# Fitting a nanobody to an EVE domain

How can a binder cover exposed hydrophobic side chains without stranding the charged groups around them? Burying the former is favorable, but stripping water from the latter has a cost. That is the problem posed by this site on an EVE domain-containing protein from unclassified Candidatus Bathyarchaeota.

Target sequence: MKEGEFSPMGYILRISRDEWVKQVFDLKKYYVGVRRRWEPGLTIFFARKAEKGDSFLGFGLIENVQGLEELSEEERSECEKWGWKHALNFKNVLKFEPPLPIKETLIKEVGLRGSRLHGYRLTSEQVRSILSKAEKMCNFV

Starting nanobody (VHH): EVQLVESGGGVVQPGGSLRLSCVASRITDSVRFMAWYRQTPGNQRDWLATIFRNIMENYADSVKGRFTVSRDNAKNTVYLQMNSLRPEDTALYYCRDQFSPYWGQGTLVTVSS

Co-folded model of the target and the binder:
């Protein structure tokens, strides 16, 4: 099997504050500090600790990526404060209602928790597991 | 489990248009990401466009504004409408469930002046 036959991969990105949840799902934007080859077409699953355990909140596909020089001065200042290097813009994001516990998916078998999942690169099998479980347990809104 | 067959390729002049079709044994709105890719000799397959159900679609910068992905669930078919074609669009085109490990034979598009 040739390595050039794979599709774009997915990543997990964490959200730690309520205001950033709204920024993702209302404004369709995520500021990222971890270094990856961020590019259009990548699938991002958003994760956050909740009372019933660490959960996926939803997902989106990257529409475009902005470097710091392409951001407003206010945006750049905020990125410097938090150590972010890029803005990921999404055309649409879909929310899982209710959020999908990570332990229900193949991700539990990775053995990583909390912040260790931030920027985690998903295999195709892991993405299918997340989406399959979300279909059975959640509404996509 | 889903078998996909690409068609609609051919020879077209620069500036022309083609519509590619991807017929699936089953397309559902529940979970599936359907995507188009292309490949030139000696290179990896390049992602072009993705559609999730009829509600989410994204495009690579190289084709944005010129290509449109769509689907007709009644016909189990995904389309790629390609407009303003250029010689560099010459490639073998594939459709795929974005997370399936399987590739079809593809359909050849040649843009030649």
């Amino acid at each position: 099997m040739k390595e050039g036959e794979f599709s774009p991969m997915g990543y997990i990105l964490r959200i730690s504050r309520d205001e950033w949840v709204k920024q993702v799902f209302d404004l369709k934007k995520y500021y990222v500090g971890v270094r990856r080859r961020w590019e259009p077409g990548l699938t991002i699953f958003f994760a956050r600790k909740a009372e019933k355990g660490d959960s996926f909140l939803g997902f989106g596909l990257i529409e475009n990526v902005q470097g710091l020089e392409e951001l407003s001065e206010e945006e750049r200042s905020e990125c410097e404060k938090w150590g972010w290097k890029h803005a990921l813009n999404f055309k649409n994001v879909l929310k899982f209602e209710p959020p999908l516990p990570i332990k229900e998916t193949l991700i539990k078998e990775v053995g990583l928790r909390g912040s260790r999942l931030h920027g985690y690169r998903l295999t195709s099998e892991q993405v299918r597991s997340i989406l399959s479980k979300a279909e059975k347990m959640c509404n996509f809104v | 489990e889903v078998q996909l067959v690409e068609s609609g390729g051919g020879v077209v002049q620069p500036g022309g248009s083609l519509r590619l079709s991807c017929v699936a044994s089953r397309i559902t709105d529940s979970v599936r990401f359907m995507a188009w890719y292309r490949q030139t000799p000696g290179n990896q397959r390049d992602w072009l466009a993705t559609i999730f159900r009829n509600i989410m679609e994204n495009y690579a910068d190289s084709v944005k504004g010129r290509f449109t992905v769509s689907r007709d669930n009644a016909k189990n078919t995904v389309y790629l409408q390609m407009n303003s074609l250029r010689p560099e669009d010459t490639a073998l085109y594939y459709c795929r469930d974005q997370f399936s490990p399987y590739w079809g034979q593809g359909t050849l598009v040649t843009v030649s002046s």

Numbering is sequential along each chain and follows no antibody scheme. Residues belong to the binder unless marked as the target's. All structures and effects come from a computed assessment of the interface, not from measurement.

At the start, CDR1 and CDR2 cover target strand residues F59, L61, L94 and F140, while CDR1 and CDR3 meet the target helix spanning S124 to E135. Each round is compared with the baseline, the best design so far.

## Round 1

Problem: What follows from I55->D and Y59->R in CDR2, with F99->D in CDR3?

Solution: The design ranks worse and has no reliable pose. In the baseline, I55 rests on target L94 and F99 on target S124 and V127, while Y59 has no steady partner. Charges in place of hydrophobic packing may be costly, but no mutation is isolated.

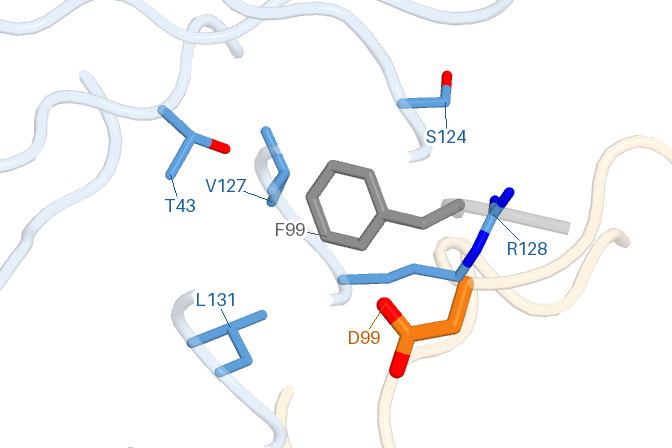
F99->D overlaid on the earlier pose near target S124, V127 and R128, with the old side chain gray, the new one orange and target residues blue. Here and below, any dashes link polar atoms that lie close in one sampled model; a bond that most other predictions lack is treated as absent in the text.

## Round 2

Problem: Does shortening a CDR2 acid, E57->D, matter?

Solution: The ranking hardly moves, so the baseline stays. E57 grazes target K91, whereas D57 hydrogen-bonds through its backbone to target N92. The pose shifts, and R32 pairs with target E135 as S30 and V31 let go, apparently an even trade.

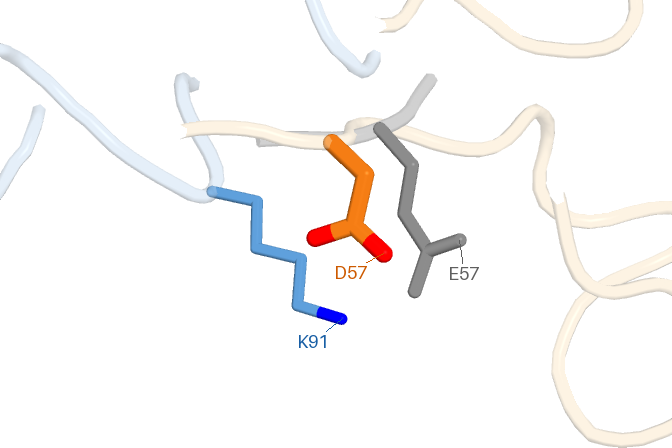
E57->D beside target K91.

## Round 3

Problem: What does Y59->H do in CDR2?

Solution: The modelled interface improves, and H59 is carried forward. Neither residue holds the target steadily, so the effect is probably indirect. I55 gains packing on target F140, and R32 replaces S30 and V31 at target E135. That exchange brings no gain in round 2, so the contacts leave the cause uncertain.

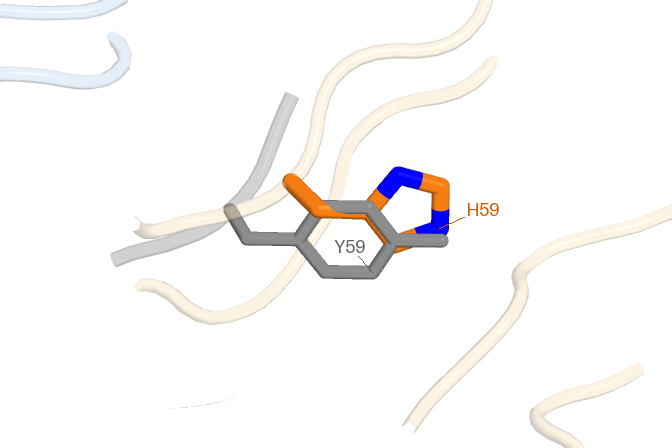
Y59->H, with no target residue near enough to draw.

## Round 4

Problem: How do I55->Y and M56->L in CDR2 fare with R96->N in CDR3?

Solution: The design ranks far worse, and its placement becomes uncertain. In the baseline, I55 covers target L94 and F140, M56 lies across target F59, L61, N92 and L94, and R96 only brushes target S7. Reshaping the CDR2 pair may spoil a close fit, though R96->N could contribute.

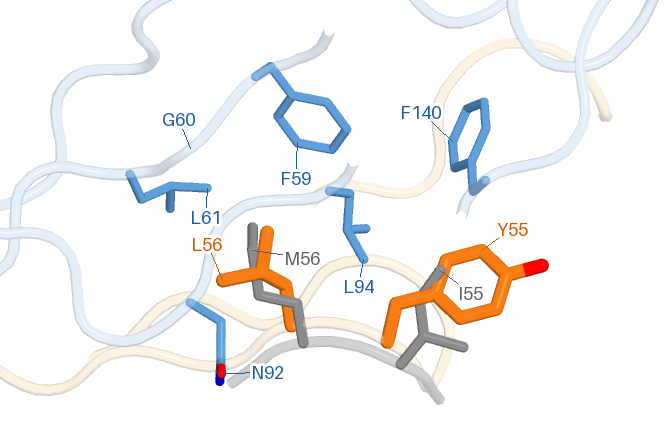
M56->L and I55->Y near target F59, L61, L94 and F140.

## Round 5

Problem: What happens with F33->H, F52->I and F99->V, one in each CDR?

Solution: The modelled interface deteriorates sharply, leaving no dependable pose. Baseline F33 covers target F59, L61 and L131; F52 covers target F59, L94 and F140; and F99 lies against the target helix. Smaller or more polar replacements probably bury less hydrophobic surface, but their effects cannot be separated.

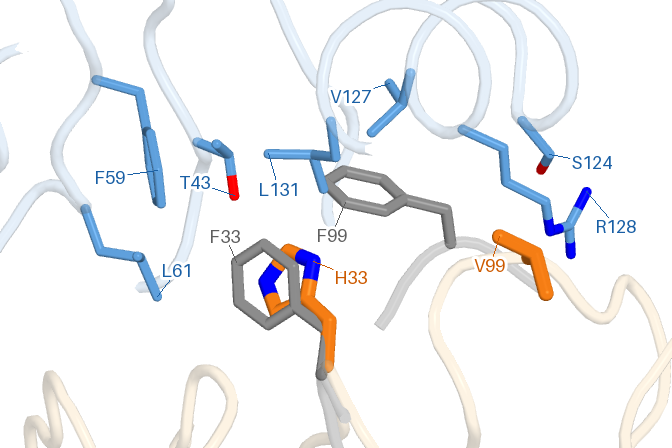
F99->V and F33->H overlaid on the earlier pose near target F59, L61, V127 and L131.

## Round 6

Problem: What comes of F52->Y and M56->Y in CDR2, plus P101->D in CDR3?

Solution: This design is predicted to bind far more tightly and becomes the baseline. Y52 keeps target F59 and F140, trades target L94 for L131, and hydrogen-bonds to target E135. Y56 packs much where methionine did, adding hydrogen bonds to the backbone of target L61 and N92. D101, like proline, makes only glancing contact.

Tyrosine plausibly suits this site because its ring covers hydrophobic surface while its hydroxyl satisfies polar neighbors. Still, the credit belongs to the three mutations together.

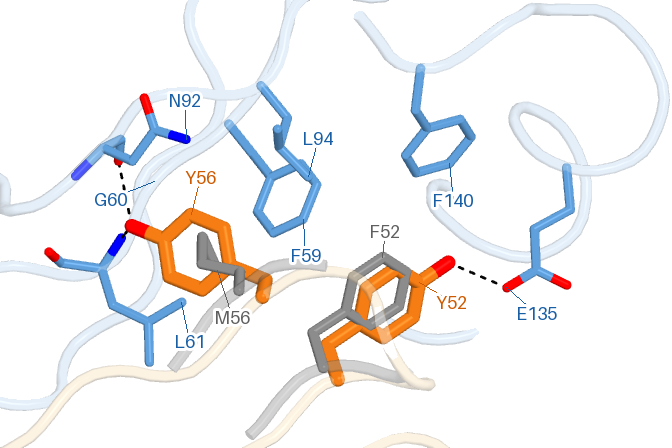
M56->Y and F52->Y among target F59, L61, N92, E135 and F140.

## Round 7

Problem: What is the effect of D101->V in CDR3?

Solution: It is expected to hurt greatly. Aspartate skims target E5, S7, M9 and S124, and valine skims target M1 and E5, which explains little. Elsewhere, R96 leaves target M9 and F33 moves from target V127 to L61, so D101 may help position the loops.

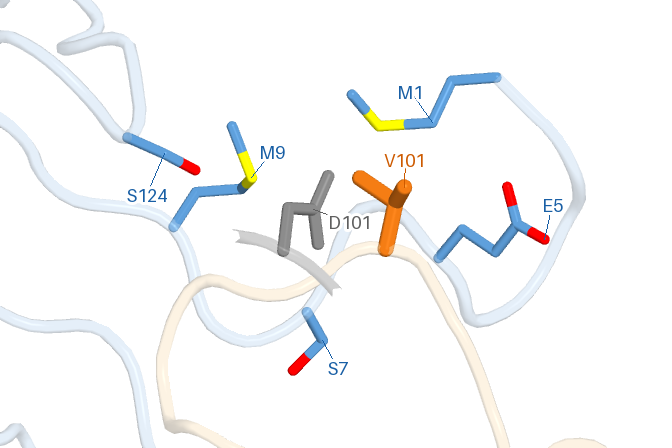
D101->V near target M1, E5, S7, M9 and S124.

## Round 8

Problem: How does the design respond to F33->Y in CDR1, E57->M in CDR2 and R96->N in CDR3?

Solution: It ranks worse. Y33 retains target V127 and L131, adding packing on target L61 and a hydrogen bond to target T43. However, M57 loses the backbone bond to target K91, and N96 loses arginine's bond to the target S7 backbone and most contact with target M9. The losses may outweigh the gains, with no single culprit established.

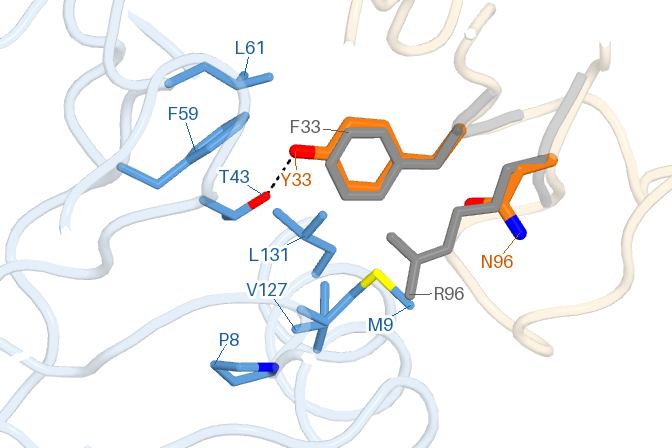
F33->Y and R96->N with target M9, T43, L61, V127 and L131.

## Round 9

Problem: What do Y52->M, Y56->I and N58->F do together in CDR2?

Solution: Predicted binding is much weaker, and the pose shifts. M52 packs on target F59, L61 and L94 but lacks the bond to target E135. I56 has no lasting contact, and F58 swaps asparagine's bond to the target L61 backbone for one from its own backbone to target K91. Hydrophobicity alone seems insufficient here.

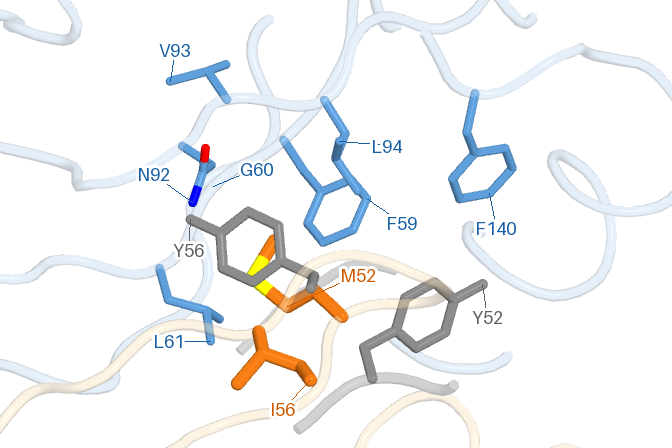
Y52->M and Y56->I near target F59, L61, N92, L94 and F140.

## Round 10

Problem: What about Y52->L alone in CDR2?

Solution: The design ranks far worse, and the model cannot place it with confidence. Leucine lacks both the flat ring that meets target F59, L131 and F140 and the hydroxyl suited to target E135. Position 52 evidently matters, although ring and hydroxyl are not tested separately.

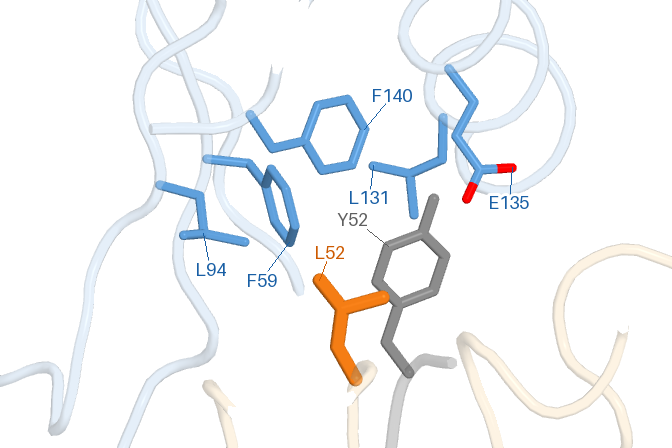
Y52->L among target F59, L131, E135 and F140.

## Round 11

Problem: How does D29->Y in CDR1 fare?

Solution: The modelled interface deteriorates greatly. D29 forms a salt bridge with target R128, whereas neutral Y29 finds no steady partner. D97 takes over that arginine, and other contacts rearrange as in round 7. The acid at 29 may therefore help hold the favored arrangement.

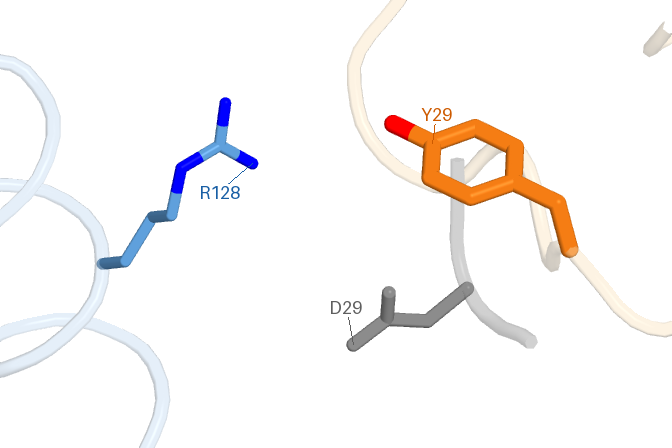
D29->Y near target R128, with the old binder overlaid on the new pose.

## Round 12

Problem: What results from D29->S in CDR1 with Y52->S and N58->T in CDR2?

Solution: The ranking falls a long way, and no trustworthy pose emerges. The serines remove the charge facing target R128 and the ring against target F59, either of which could suffice given rounds 10 and 11. The effect of threonine, replacing an asparagine bonded to the target L61 backbone, remains unknown.

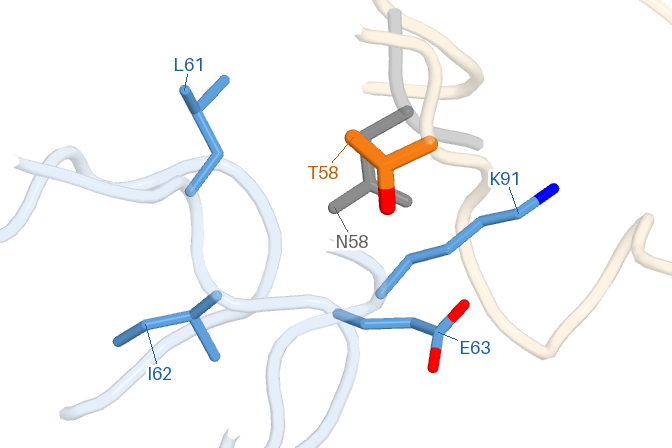
N58->T near target L61, I62, E63 and K91.

## Round 13

Problem: Does E57->H in CDR2 make a difference?

Solution: Predicted binding is essentially unchanged, and E57 stays. The backbone hydrogen bond to target K91 fades to a light touch, while D101 settles against target M9. Neither that bond nor the charge at 57 appears essential.

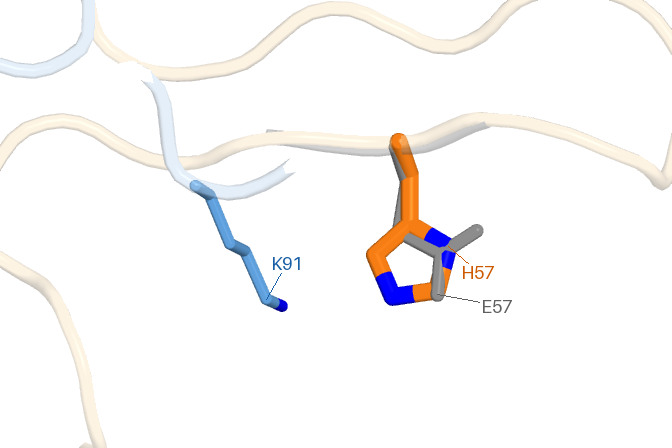
E57->H beside target K91.

## Round 14

Problem: What does R32->N do in CDR1?

Solution: It ranks about level, so the baseline keeps R32. Asparagine gives up both the hydrogen bond to target S132 and the salt bridge with target E135. These bonds may be worth little more than the contacts with water that they replace.

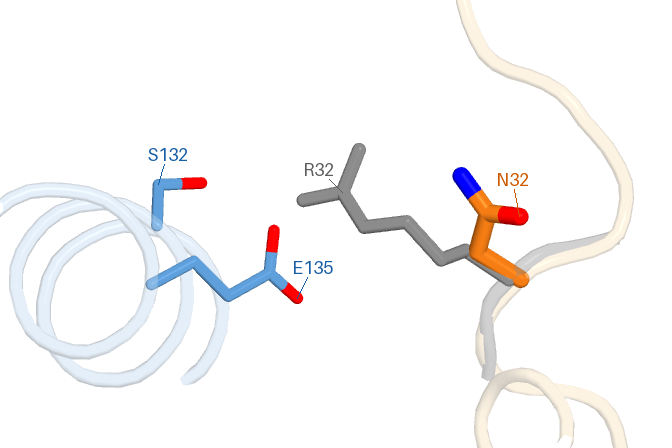
R32->N near target S132 and E135.

## Round 15

Problem: Does removing a methyl group in CDR2, T50->S, matter?

Solution: The modelled interface holds steady, and T50 is retained. Serine largely withdraws from target L61, but F33 now packs there and Y56 reaches target F59, which may compensate.

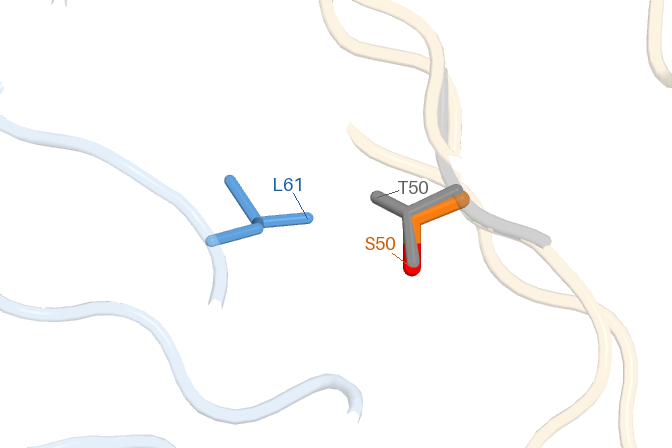
T50->S beside target L61.

## Round 16

Problem: What is the effect of N58->Y in CDR2?

Solution: Binding is predicted to be far weaker. Tyrosine packs on target L61, replacing asparagine's bond to that residue's backbone and its contact with target K91. Meanwhile I55 loses target L94 and F140, and Y56 loses target G60. The bulky ring probably displaces its own loop.

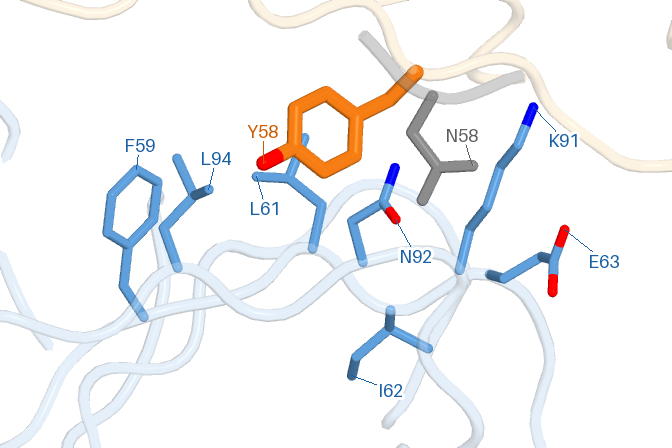
N58->Y near target F59, L61, K91, N92 and L94.

## Round 17

Problem: And what is the effect of N58->A at the same CDR2 position?

Solution: The design ranks better and becomes the baseline. Alanine only brushes target L61 and K91, giving up asparagine's hydrogen bond, and E57 also releases target K91. Yet F33 gains target L61, Y56 gains target F59, and D101 gains target M9. A small side chain may let its neighbors settle, although similar gains bring no benefit in round 15.

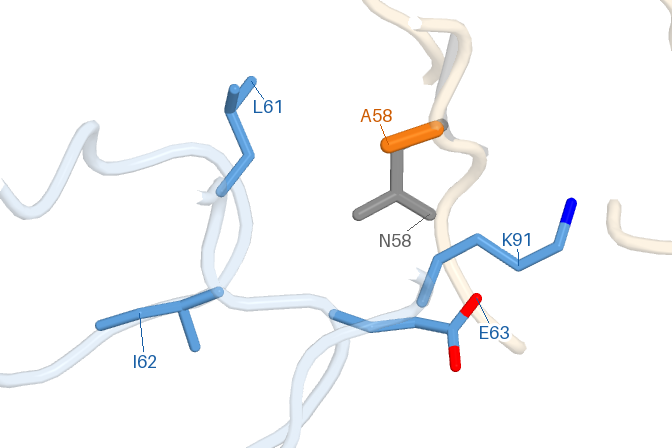
N58->A near target L61, I62, E63 and K91.

## The resulting design

The best design overall carries F52->Y, M56->Y, N58->A, Y59->H and P101->D. It ranks far better than the start, and its interface is predicted with confidence.

Final sequence: EVQLVESGGGVVQPGGSLRLSCVASRITDSVRFMAWYRQTPGNQRDWLATIYRNIYEAHADSVKGRFTVSRDNAKNTVYLQMNSLRPEDTALYYCRDQFSDYWGQGTLVTVSS

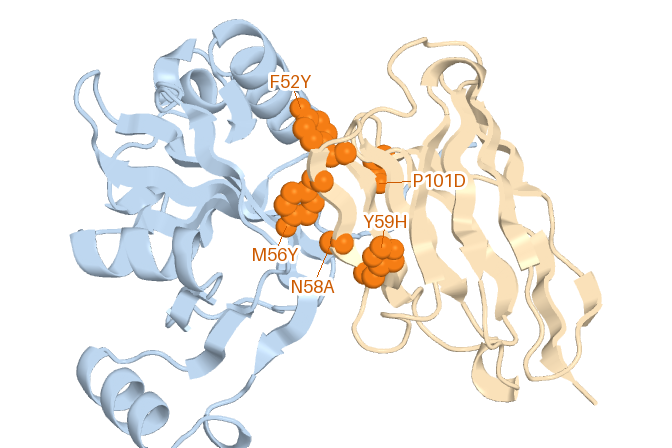
The final complex, with the target pale blue, the binder pale orange and side chains that differ from the start as orange spheres.

## What this target wants

The predictions favor aromatic coverage of the hydrophobic patch, with polar groups placed to meet its rim. Y52 has the clearest support, joining packing on target F59, L131 and F140 to a hydrogen bond with target E135. Y56 does similar work along the target strands. F33, I55 and F99 complete the hydrophobic cover, and R96 meets target S7 and M9, although these five are only tested in combinations.

The predictions also favor aspartate at 29, facing target R128, and at 101, where its role seems indirect. Alanine is preferred at 58, and histidine over tyrosine at 59. Positions 32, 50 and 57 tolerate the single mutations tried.

The changes to avoid, on this computed evidence, are losing the ring at 52, putting a bulky aromatic at 58, and replacing the acids at 29 or 101 with hydrophobic side chains.